# Designing a minibinder against a Fra a 1.04-like allergen

The binder covers a largely hydrophobic surface where a long helix meets neighbouring loops on the major strawberry allergen Fra a 1.04-like protein of Andrographis paniculata. All structures and binding changes described here are computed predictions, not experimental observations.

Target sequence: MGVKNFLHELKLKVSPSRIFKAVTTDADDVLPKVAPGVFKGSKVIEGGSFGPGCVVERAVVGAPNFKFKVDDIDTGKCYIKYTELEGDRIGDKFEKVHHEVVTEPSGDGGCVIKFNSNYIAKGDTVPSDEDIKTHVEKSSAFYAAIAEYLVANPHVCA

Starting binder, 70 residues: GPVRAIFRSVRRLYRRFPDDADVRIFYNAYRFFMGSDGEEDEDASEELREAMNREFNLILRRVEREARRR

Predicted starting complex, target first:
């Protein structure tokens, strides 16, 4: 059974609190507005509200829904720990993917998001270099789209 | 495939109008869903391709219209 740890970082031109709110507690309001017609939304489907133990479903047009469980969250520290339950990565290759994410000030008004990801494989499979590259590219694109939306709309998640 | 043809057009749009907010947002949304030269998902991607093409054309028409007024 393979376990693979992987780290990556993103630097964005929005404050830690704004980007953190946009992808966690405010995601149900924000994500449908970032790319209307493509990002369909985000909603808490178990647990009532965005918090420890809840399950979130995110949807995009033309793709399988993505589900994750919030294992821990500290909004004051812009910290979240979550586990992927369903999506492109979960299935024949990987049983679970765990993420620990900290969002910190970058000193120029922006942020640095630090990701600590753990892939739990089915059998002896480990993520390939291409799997990791795809993960980083999608992560980068997702957060950059949201950051650009927040820059253009200063009142959102203020 | 068709993803690669659109990718060059999206990159060109971004290079032409790098300061336009809608262009910047769309460029990154495109990268998330379509990738650079990723595998095509024939069953899931037709609806996505249509949505992305619609958004591309709406944005292009707006930015070109605004450029003519300058």
């Amino acid at each position: 059974m393979g376990v693979k740890n992987f780290l990556h970082e993103l630097k964005l031109k929005v404050s830690p609190s704004r980007i953190f709110k946009a992808v966690t507690t405010d995601a149900d309001d924000v994500l449908p507005k970032v790319a209307p017609g493509v990002f369909k939304g985000s909603k808490v489907i178990e647990g009532g509200s965005f918090g420890p133990g809840c399950v979130v479903e995110r949807a995009v047009v033309g793709a399988p829904n993505f589900k994750f469980k919030v294992d821990d969250i500290d909004t004051g520290k812009c910290y979240i720990k979550y586990t992927e339950l369903e999506g492109d990565r979960i299935g024949d290759k990987f049983e679970k993917v765990h993420h620990e994410v900290v969002t910190e000030p970058s000193g120029d008004g922006g942020c640095v998001i630090k990701f600590n990801s753990n892939y739990i494989a089915k059998g002896d499979t480990v993520p390939s270099d291409e799997d990791i590259k795809t993960h980083v590219e999608k992560s980068s694109a997702f957060y950059a789209a949201i950051a650009e939306y927040l820059v253009a709309n200063p009142h959102v998640c203020a | 495939g068709p993803v690669r043809a659109i990718f060059r057009s999206v990159r060109r749009l971004y290079r032409r109008f790098p300061d336009d907010a809608d262009v910047r947002i769309f460029y990154n949304a495109y990268r998330f869903f379509m990738g650079s030269d990723g595998e095509e998902d024939e069953d899931a991607s037709e609806e996505l391709r249509e949505a992305m093409n619609r958004e591309f054309n709406l944005i292009l028409r707006r930015v070109e219209r605004e450029a003519r007024r300058r």

The binder's second helix initially supplies most of the interface, with help from its third. Each mutant is built from the running best and compared with it.

## Mutant 1

Q: Are I25L, M52K and E55G together predicted to weaken binding?

A: Yes, greatly. In the starting design, binder Ile25 nestles against the target's Val34, Glu148 and Tyr149, Met52 covers target Val38, and Glu55 has no lasting partner. The mutant cannot be placed reliably. Reshaping one hydrophobic contact, charging another and loosening a helix with glycine could each contribute.

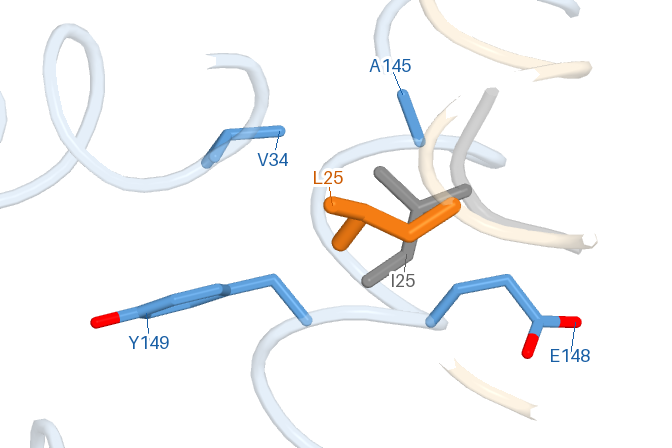
I25L beside target Val34, Glu148 and Tyr149, with the old side chain gray, the new one orange and target residues blue. Each close-up shows one of several predicted models, with close polar atoms joined by dashes; a bond that most other predictions lack is treated as absent in the text.

## Mutant 2

Q: If the binder carried I25E, would its predicted binding get stronger?

A: No, it would weaken sharply. No dependable binding mode emerges. Glutamate probably fails because it puts a charge against the target's nonpolar Val34 and the ring of Tyr149, beside the like-charged Glu148.

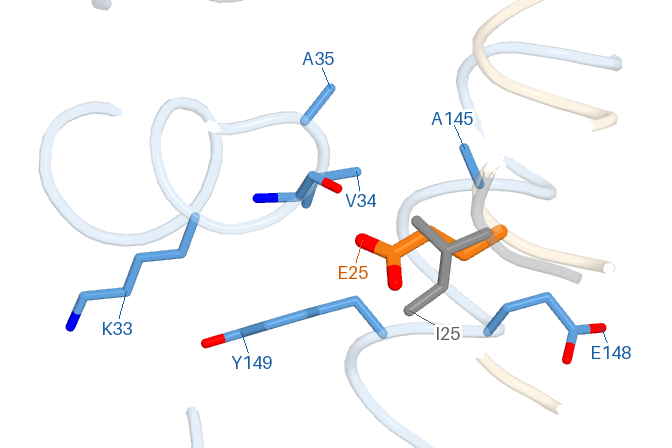
I25E with target Val34, Glu148 and Tyr149.

## Mutant 3

Q: True or false: the A51P, E55N mutant is predicted to outperform the running best.

A: False, the two roughly tie. Binder Pro51 only grazes the target's Gly37 and Val38, much as alanine does, and Asn55 brushes target Pro36. Binder Phe26 gains target Ala35 and binder Glu47 hydrogen-bonds to the target's Gly62 backbone, while contacts with target Phe39 and Val38 are lost. These changes may cancel, and the starting design stays.

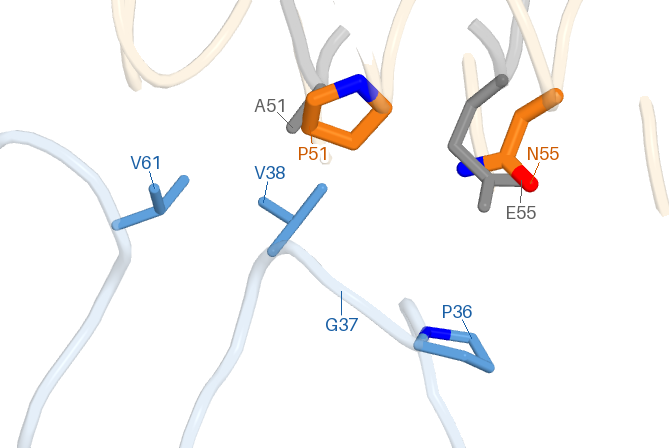
A51P and E55N with target Pro36, Gly37 and Val38.

## Mutant 4

Q: Determine whether the I25Y, F32Y mutant retains, exceeds or falls short of the running best's predicted binding.

A: It falls far short. Its position on the target becomes uncertain. Tyrosine may be too bulky for binder Ile25's niche, but the other mutation adds a hydroxyl where binder Phe32 meets the target's Phe39, Lys138 and Phe142, so the blame cannot be assigned.

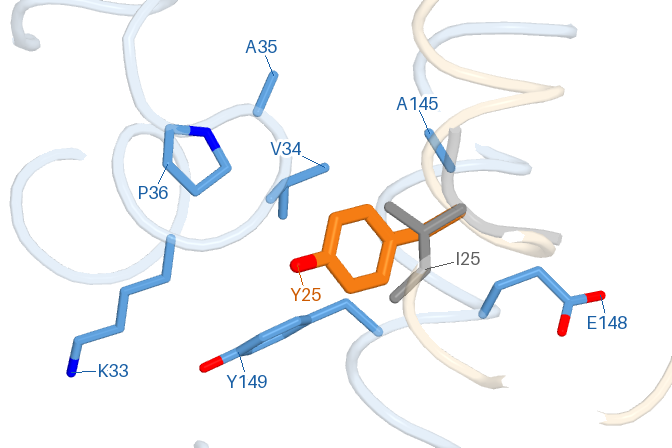
I25Y with target Val34, Ala35, Glu148 and Tyr149.

## Mutant 5

Q: Do F33K, E47D and E55K weaken or strengthen predicted binding?

A: They weaken it severely. Binder Phe33 lies against the target's Val38, Phe39 and Val60, whereas lysine only hydrogen-bonds to the target's Val61 backbone. The shorter binder Asp47 loses its hold on that valine, Lys55 finds no partner, and the binder shifts. Lost hydrophobic packing is a plausible cause, though no mutation is isolated.

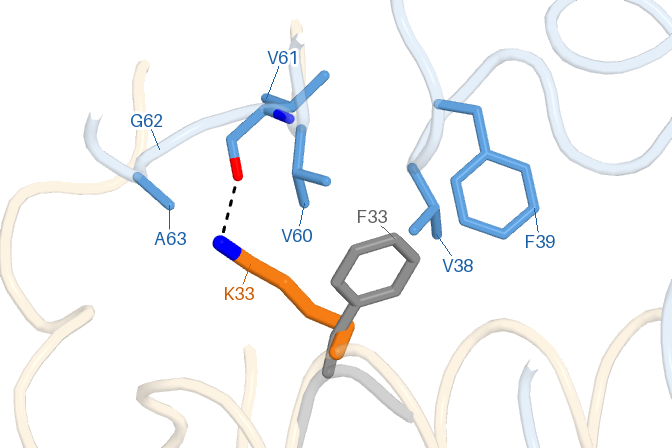
F33K with target Val38, Phe39, Val60 and Val61.

## Mutant 6

Q: Are F32Q, S45P and E55L expected to weaken binding?

A: Yes, by a wide margin. No trustworthy complex results. Polar glutamine may suit the target's Phe39 and Phe142 poorly, and proline constrains the binder loop near target Gly62. Leucine at binder position 55 could also contribute.

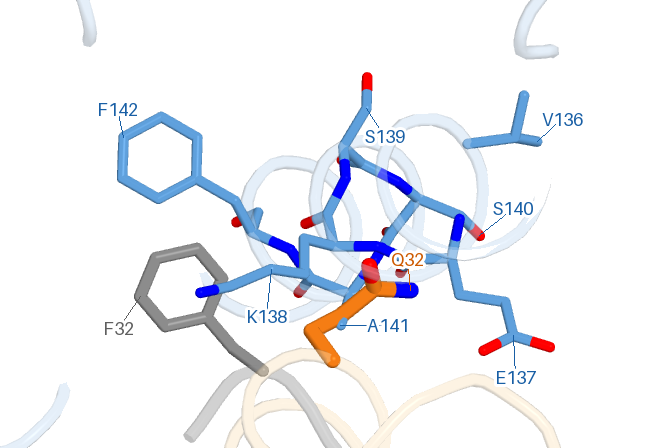
F32Q laid onto the earlier design's pose, with target Lys138, Ala141 and Phe142.

## Mutant 7

Q: If the binder carried F32A, would its modelled binding get stronger?

A: Yes, it would. Alanine gives up the target's Phe39 and Lys138, keeps Phe142 and adds Ala141. Binder Phe33 trades target Phe39 for Phe142, and binder Glu55 now rests against target Pro36. The smaller side chain may let its neighbours settle differently. This mutant becomes the running best.

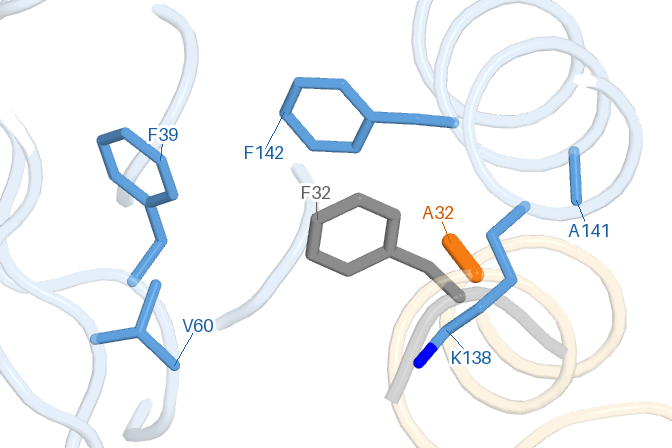
F32A with target Phe39, Lys138, Ala141 and Phe142.

## Mutant 8

Q: True or false: the R24K, E47F, L48W mutant is predicted to outperform the running best.

A: False, it underperforms badly. Binder Lys24 preserves arginine's salt bridge to target Glu148. Binder Trp48 engages the target's Lys40 and Val61 where leucine makes only glancing contact, but Phe47 loses target Val61 and Gly62. The binder shifts and its Ser45 releases Gly62, suggesting that the added bulk disturbs this edge.

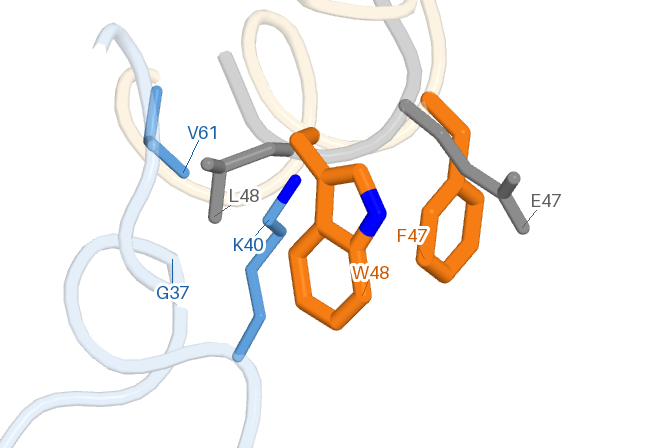
L48W and E47F with target Gly37, Lys40 and Val61, the old binder laid onto the new pose.

## Mutant 9

Q: Determine whether the R49F mutant retains, exceeds or falls short of the running best's predicted binding.

A: It falls well short. Neither side chain steadily touches the target, although binder Phe33 loses target Phe142. The contacts do not explain so large a drop; arginine may support the binder's own fold.

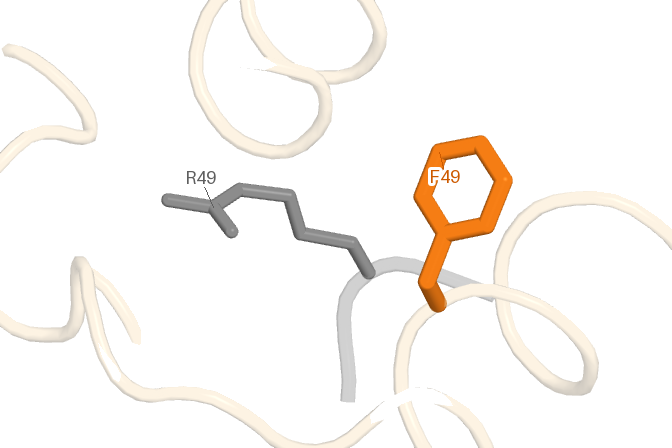
R49F, with no target residue close enough to draw.

## Mutant 10

Q: Does D41Y weaken or strengthen predicted binding?

A: Neither; it is about steady. This binder loop position has no lasting target contact with either side chain. Binder Phe33 again loses target Phe142, here without evident cost. The mutation is not kept.

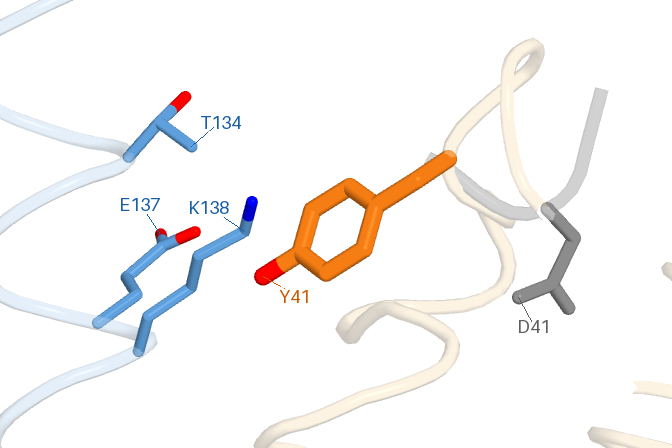
D41Y with target Thr134, Glu137 and Lys138.

## Mutant 11

Q: Is P2E predicted to weaken binding?

A: No, binding looks unaffected. Both proline and glutamate sit away from the target at the binder's tip, which probably explains the indifference. The running best is unchanged.

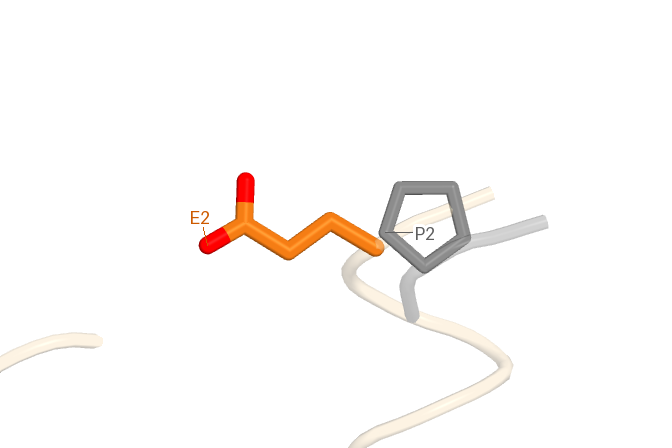
P2E, with no target residue near enough to show.

## Mutant 12

Q: If the binder carried R49F and R69A, would its predicted binding get stronger?

A: No, it would be much weaker. Neither position engages the target before or after, yet binder Ser45 and Glu47 both lose target Gly62. R49F is enough for a large predicted loss alone, making it the likelier cause.

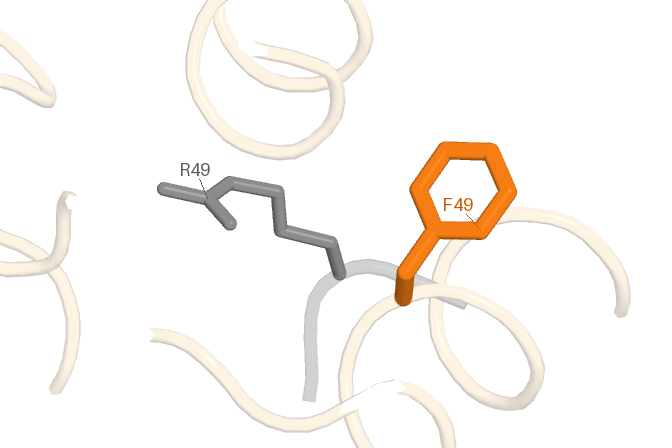
R49F, with no target residue within drawing range.

## Mutant 13

Q: True or false: the D41Y, A44V mutant is expected to outperform the running best.

A: True, it outperforms it. Binder Tyr41 now leans against the target's Thr134 and Lys138. Binder Asp43 forms a salt bridge with that lysine, though it also approaches the like-charged target Asp88. Since D41Y alone is neutral, Val44 apparently helps position the loop without steadily touching the target itself. Both mutations carry forward.

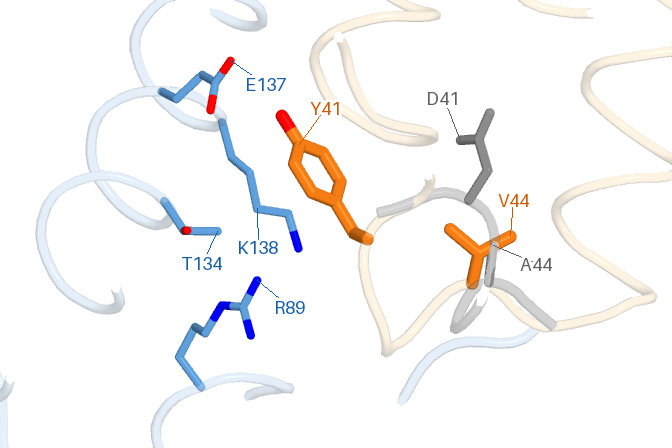
D41Y and A44V with target Thr134, Glu137 and Lys138, the old binder laid onto the new pose.

## Mutant 14

Q: Determine whether the E55L mutant retains, exceeds or falls short of the running best's predicted binding.

A: It falls far short. Binder Glu55 rests against target Pro36, but leucine ends up at the target's Glu137 and Lys138 in a different binding arrangement. In this sequence, the extra hydrophobic side chain may encourage a poorer placement.

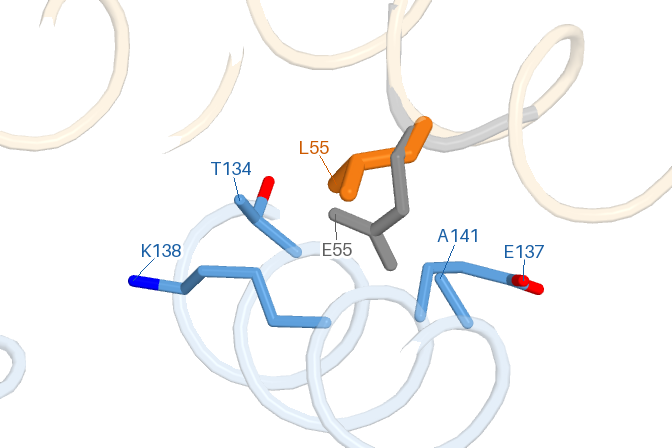
E55L with target Glu137, Lys138 and Ala141, the old binder laid onto the new pose.

## Mutant 15

Q: Do I6T, A32Y and E55L weaken or strengthen predicted binding?

A: They strengthen it. Binder Tyr32 keeps alanine's partners, target Ala141 and Phe142, and adds Phe39 and Lys138. Binder Leu55 retains target Pro36 and adds Ala35, while position 6 stays out of contact. Binder Phe33 returns from target Phe142 to Phe39, and binder Asp37 pairs with target Lys133. Binder Tyr41 loses target Thr134, and the Asp43 salt bridge breaks.

E55L alone is predicted to hurt, so its companions matter. Tyr32 may hold the binder where leucine fits, though I6T cannot be excluded. All three mutations carry forward.

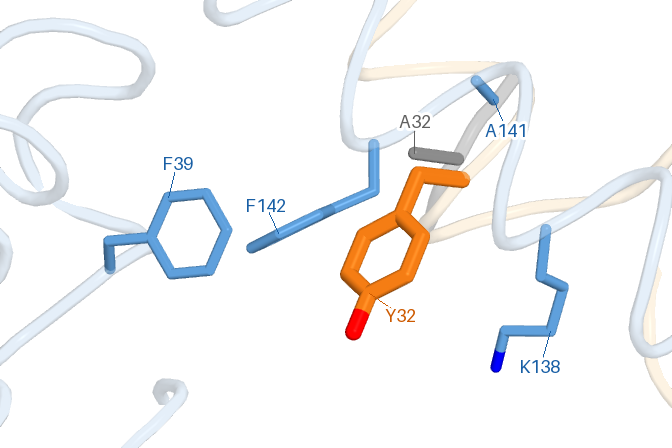
A32Y with target Phe39, Lys138, Ala141 and Phe142.

## Mutant 16

Q: Is F33L predicted to weaken binding?

A: Yes, greatly. Leucine keeps none of the ring's contacts with the target's Val38, Phe39 and Val60. The binder shifts, and its Asp37 parts from target Lys133. Hydrophobicity alone seems insufficient without phenylalanine's reach and flat face.

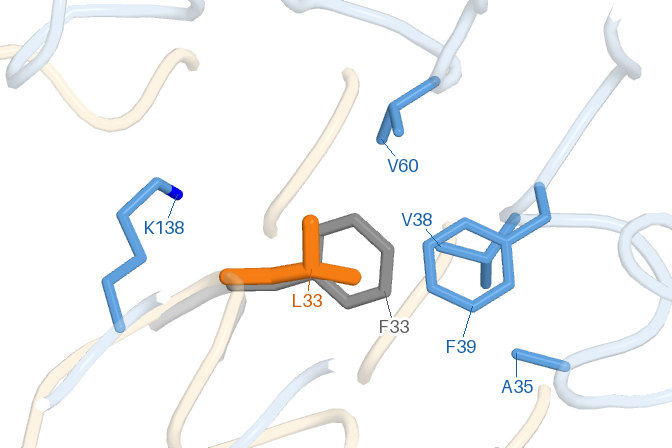
F33L with target Val38, Phe39 and Val60.

## The best design

Mutant 15 is the overall best, with a confidently modelled interface and far better predicted binding than the start. It differs from the starting design by I6T, F32Y, D41Y, A44V and E55L.

Final sequence: GPVRATFRSVRRLYRRFPDDADVRIFYNAYRYFMGSDGEEYEDVSEELREAMNRLFNLILRRVEREARRR

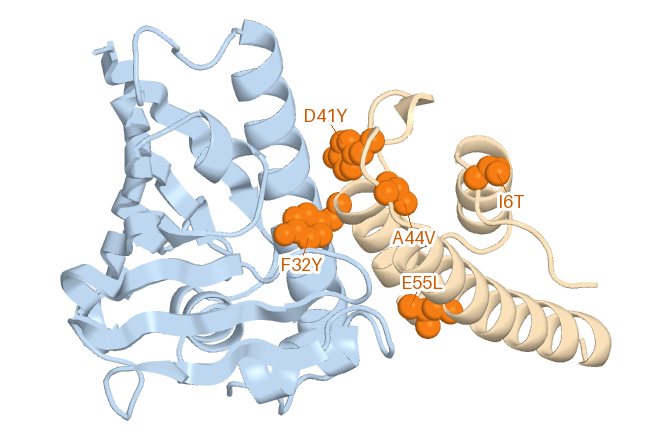
The final complex, with the target pale blue, the binder pale orange and side chains that differ from the start as orange spheres.

## What this target wants

The predictions favor a hydrophobic centre: binder Ile25 against the target's Val34 and Tyr149, and binder Phe33 against its Val38, Phe39 and Val60. Binder position 32, facing target Phe142, is more adaptable, accepting alanine or, in the right company, tyrosine. Binder Met52 and Leu55 extend the nonpolar cover over target Val38, Ala35 and Pro36, although Leu55 succeeds only alongside Tyr32 and Thr6.

Around the rim, the favored design pairs binder Arg24 with target Glu148 and binder Asp37 with target Lys133. Binder Asn28 and Arg31 lie along the target's helix, Ser45 and Glu47 hold its Gly62 loop, and Tyr41, supported by Val44, meets its Lys138.

The predictions argue against negative charge at binder position 25, losing the ring at 33 and replacing Arg49 with phenylalanine, and less certainly against bulky aromatics at 47 and 48.